# A nanobody against a phage-related protein: reading the interface

An arginine on a strand of the target, a phage-related protein from Pseudomonadota, meets the starting nanobody with both its side chain and its backbone. Nearby lie a helical stretch of mixed charged and hydrophobic residues and a loop.

Target sequence: MPTNTLVVADVTVRQDSQGRFNLNDLHTAAGGLKKHQPSNWLRSEQAVDLIAELDIPGIPGVSRIRGRSGGTFVVKELVYAYAMWISPKFHLEVIRSYDRLATKGVAVHHTAAEDVLNDPLKYMGAILDQARELQVM

Starting nanobody: EVQLVESGGGLVQAGGSLRLSCVASGIDVRKGMFAWYRQPPGNERDWVATIFFSQLDYADSVKGRFTVSRDNAKNTLYLQMNSLEPEDTATYYCWDDGDDIWGQGTLVTVSS

All structures and binding changes here are computed predictions, not measurements. Numbering is sequential along each chain and follows no antibody scheme.

That arginine is the target's R64. It forms a salt bridge with the binder's D97 in CDR3, while F52 and F53 of CDR2 rest on the strands and helix, and R30 and K31 of CDR1 pair with the target's E45. Each candidate is built on the best design so far and compared with it.

## The CDR2 contacts and the CDR3 salt bridge

Introduced into the starting binder, F53W is a predicted setback for binding. The binder's F53 packs against the target's L42, I51 and V62, a hydrophobic patch between helix and strand. With tryptophan, the model finds no reliable pose. The chemistry is still hydrophobic, so the larger ring may simply be too bulky.

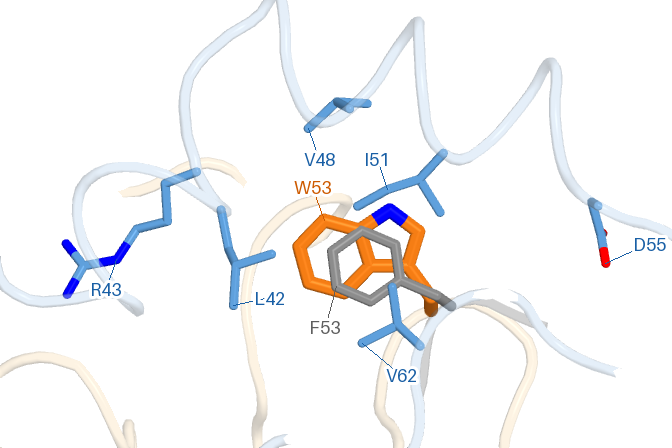
F53W near target L42, I51 and V62, with the old side chain gray, the new one orange and target residues blue. Throughout, dashed lines are the polar contacts of just the one model drawn; the discussion ignores those that don't recur across predictions.

The D97Y variant is predicted to bind the target far worse. Tyrosine cannot supply the negative charge that the binder's D97 offers to target R64, and the complex no longer settles into a credible arrangement. Lost charge, added bulk or both could be responsible.

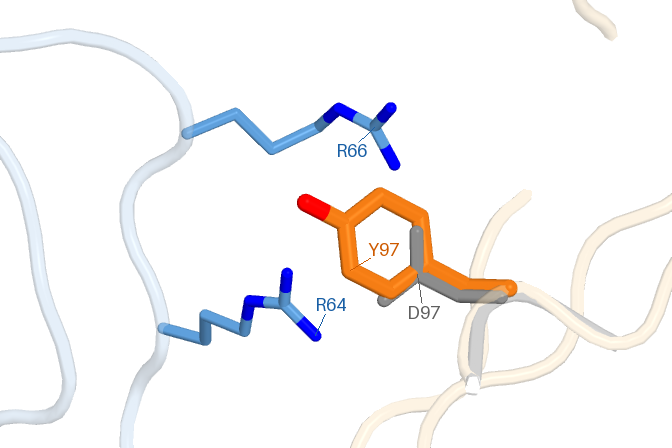
D97Y laid onto the earlier design's pose, beside target R64 and R66.

F53Q/S54R leaves the nanobody a weaker binder in the prediction. Glutamine puts a polar group where F53 covered the hydrophobic patch, and arginine replaces the small serine that hydrogen-bonded to target D55. Although arginine might seem a natural partner for that aspartate, no dependable pose emerges. We cannot divide the blame between the mutations.

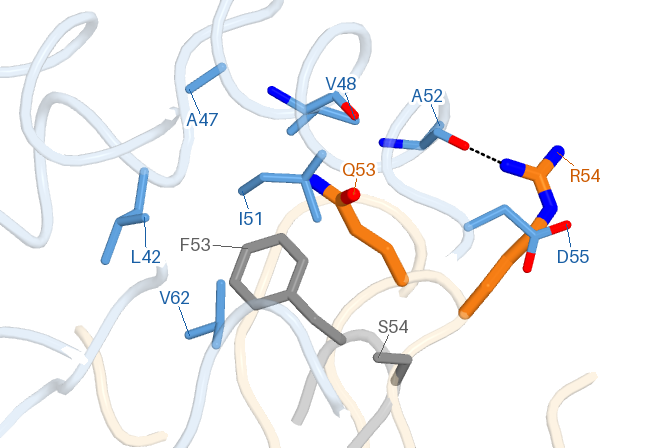
F53Q/S54R with target L42, I51, D55 and V62.

## In and around CDR1 and CDR2

The F34H variant is modelled as engaging the target more strongly than the starting design does, and it becomes the best design so far. Neither phenylalanine nor histidine at this CDR1 position makes steady contact with the target. The binder's F53 does add packing against target V48, which suggests an indirect shift in the loops, but the contacts do not establish a cause.

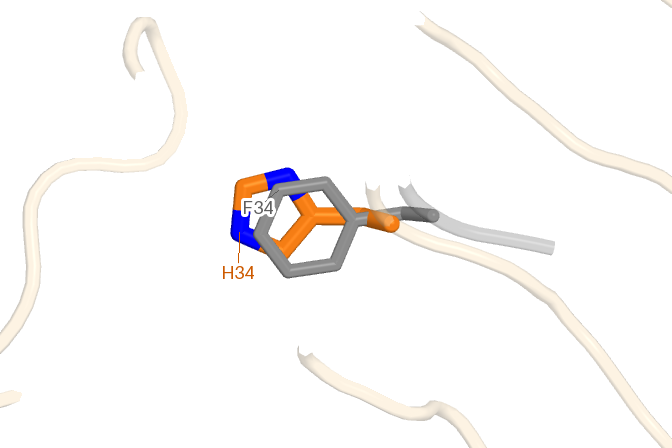
F34H, with no target residue close enough to be drawn.

The binder with F52R is predicted to fall far short of the best design so far. Its F52 ring lay across the target's V62, S63, R64 and T72; with arginine, the placement becomes uncertain. The mutation removes a broad nonpolar surface and brings a positive charge near R64, and either could hurt.

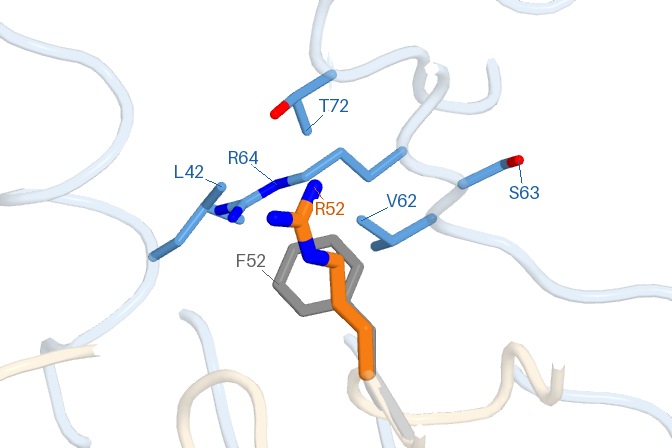
F52R laid onto the earlier design's pose, near target V62, S63, R64 and T72.

Swapped into the best design so far, R30D impairs predicted binding. The binder's R30 at this stage forms salt bridges with target E45 and D49 and packs against V48. Aspartate, short and of the same charge as those acids, makes no steady contact.

The effects spread. The binder's K31 loses its hydrogen bond to the target's R43 backbone, and S54 loses its bond to target D55. The binder's D96 and D97 now pair with target R43, its W47 packs on target R66, and its D28 no longer sits near the like-charged E45, but these changes evidently do not compensate.

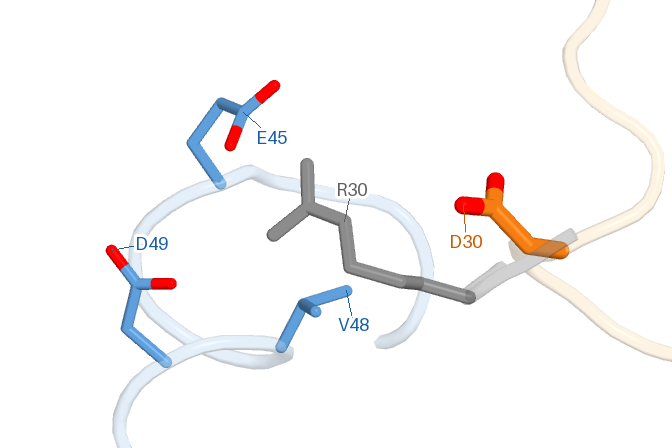
R30D with target E45, V48 and D49.

F52T is a large setback for predicted binding. Threonine is too short to reproduce the ring's coverage of target V62, S63, R64 and T72, and no convincing pose is found. Since this uncharged replacement fares as badly as arginine, losing the ring is the simplest explanation for both.

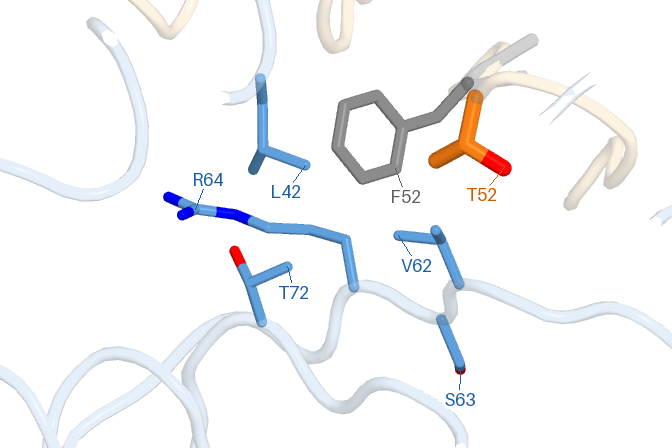
F52T near target V62, S63, R64 and T72.

## Around the target's R64 and D55

The D97S variant is expected to bind worse. Serine is small and polar but cannot maintain the salt bridge to target R64, and the pose is again unreliable. Bulk alone therefore seems unable to explain the trouble at binder position 97.

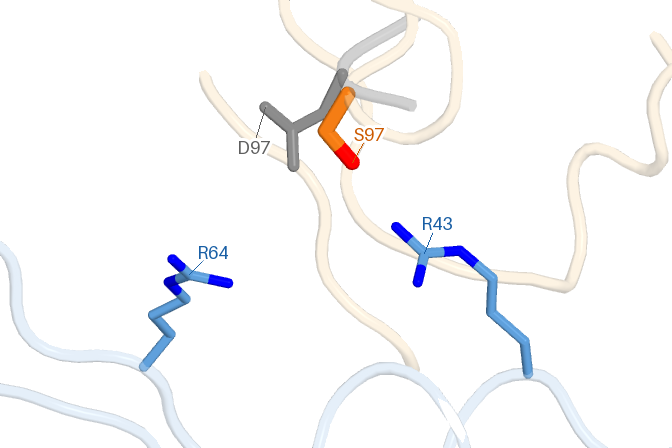
D97S with target R43 and R64.

D97E makes the nanobody a stronger predicted binder and is carried forward alongside F34H. Glutamate keeps the salt bridge with target R64. The partner is unchanged, so the benefit may come from the extra methylene letting the carboxylate approach more comfortably.

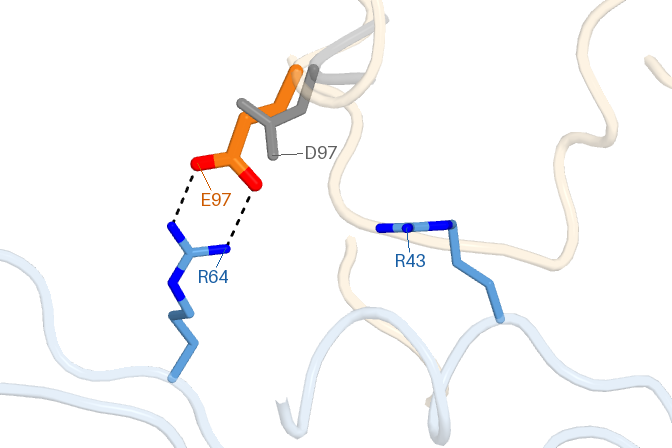
D97E with target R43 and R64.

The S54Y/E97A variant is computed to engage the target far less strongly than the best design so far. Alanine removes the binder's charge partner for target R64, while tyrosine puts a large ring where serine bonded to target D55. The model cannot place the binder with confidence. Losing the acid could be enough, so this says little about tyrosine alone.

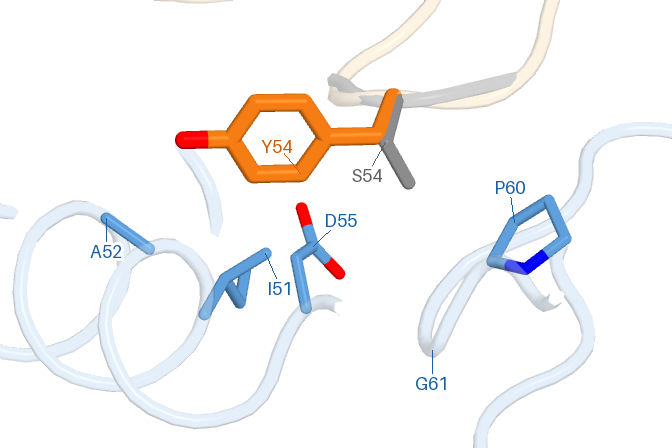
S54Y from the S54Y/E97A candidate, laid onto the earlier design's pose near target D55, P60 and G61.

The binder with S54A/D57R is predicted to outbind the best design so far, and both mutations stay. Alanine gives up the hydrogen bond to target D55 but still packs there and also touches P60, so that bond appears dispensable in this setting. The binder's D57 had no steady contact, and R57 only grazes target R64 and R66. A snugger fit against the loop is plausible, but neither mutation is tested alone.

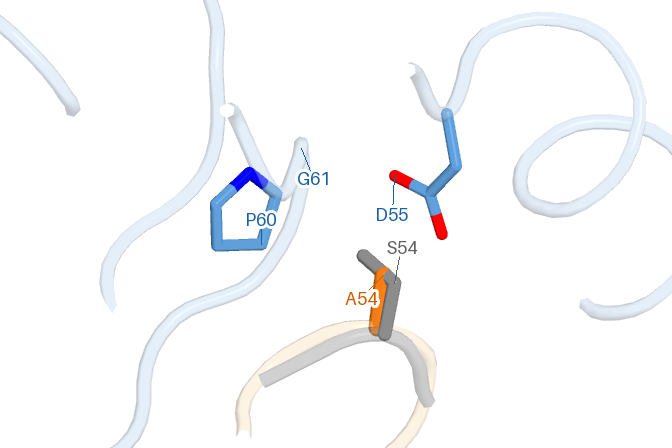
S54A from the S54A/D57R candidate, with target D55, P60 and G61.

Swapped into this design, E97L sharply impairs predicted binding. Leucine has substantial size but no charge to offer target R64, and no trustworthy pose remains. Every candidate with an uncharged residue at binder position 97 has lost ground, which points to the salt bridge as the requirement.

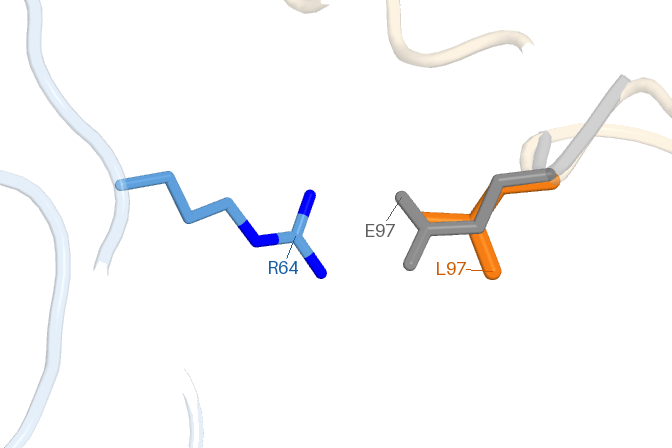
E97L laid onto the earlier design's pose, beside target R64.

## The strand edge and the helix

Q55E/D99E is a predicted improvement for binding and gives the new best design so far. Like the glutamine before it, the binder's E55 packs against target P60 and S63 and hydrogen-bonds to S63 and the R64 backbone. Binder position 99 makes no steady contact with either acid. The binder's F52 regains packing on target S63, a starting contact that had lapsed. Extra negative charge near R64 might help, but the contacts barely change and neither mutation can take the credit.

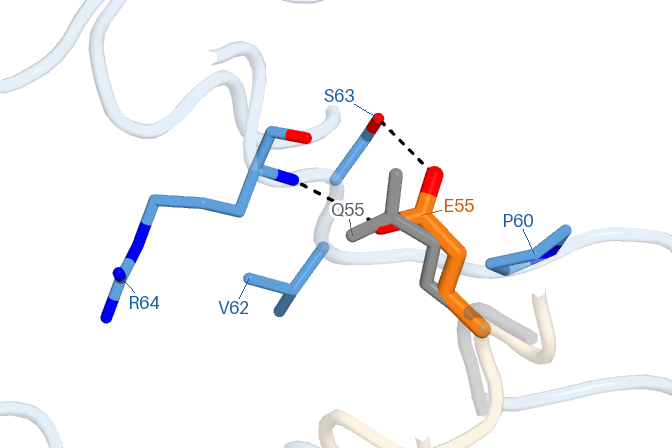
Q55E from the Q55E/D99E candidate, with target P60, S63 and R64.

The R30L variant binds far worse in the prediction. Leucine merely brushes target V48 and cannot replace the salt bridges from the binder's R30 to E45 and D49. Together with R30D, this suggests that the acidic helix needs a positive partner, and that avoiding repulsion is not enough.

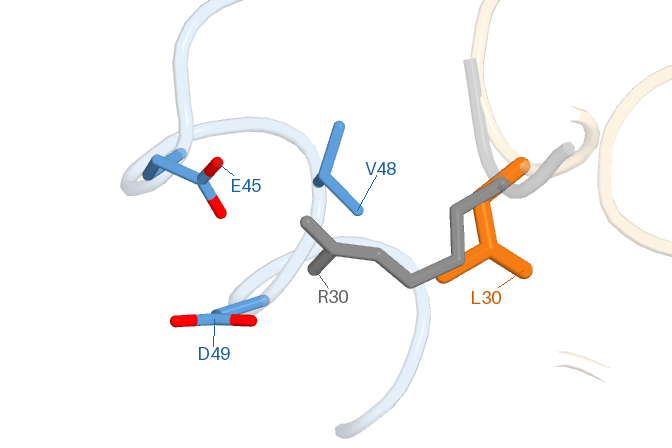
R30L with target E45, V48 and D49.

F53Y leaves the nanobody about equally good in predicted binding, and it is not adopted. Tyrosine keeps the packing on target L42 and I51 and adds a hydrogen bond to the L42 backbone, but loses phenylalanine's contacts with V48 and V62. The binder's K31 also gains a backbone hydrogen bond to target R43. The polar gains may roughly offset the lost packing.

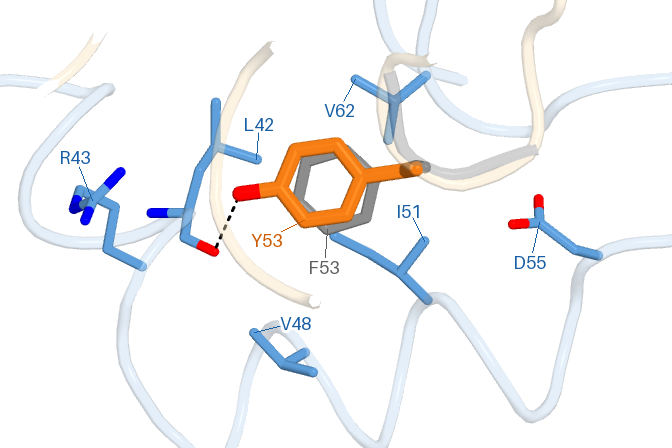
F53Y with target L42, V48, I51 and V62.

## The whole interface

The best design overall carries F34H/S54A/Q55E/D57R/D97E/D99E. It is predicted to bind far better than the starting nanobody, with a confidently modelled interface in which the binder's R57 now hydrogen-bonds to the target's R64 backbone.

Final nanobody: EVQLVESGGGLVQAGGSLRLSCVASGIDVRKGMHAWYRQPPGNERDWVATIFFAELRYADSVKGRFTVSRDNAKNTLYLQMNSLEPEDTATYYCWDEGEDIWGQGTLVTVSS

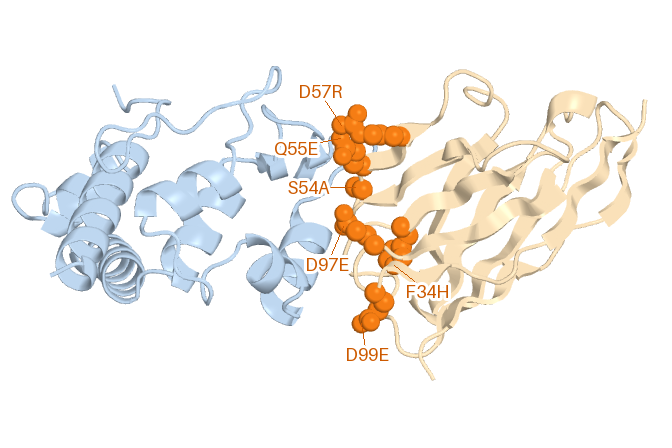
The final complex, with the target pale blue, the binder pale orange and side chains that differ from the start shown as orange spheres.

The predictions favor an acid at binder position 97 facing target R64, with glutamate ahead of aspartate, and arginine at binder position 30 facing target E45 and D49. Between them, they favor phenylalanine at binder position 52 across the strands, and phenylalanine or tyrosine at 53 on the hydrophobic patch around target L42 and I51.

Histidine at binder position 34 is preferred to phenylalanine, apparently for indirect reasons. The binder's A54, E55, R57 and E99 are supported only as members of mutation pairs, and K31 contacts the helix but is never varied. The predictions argue against neutralizing 97, making 30 acidic or hydrophobic, removing the ring at 52 or enlarging 53 to tryptophan. Large residues at 54 are suspect too, though they appear only alongside other potentially damaging mutations.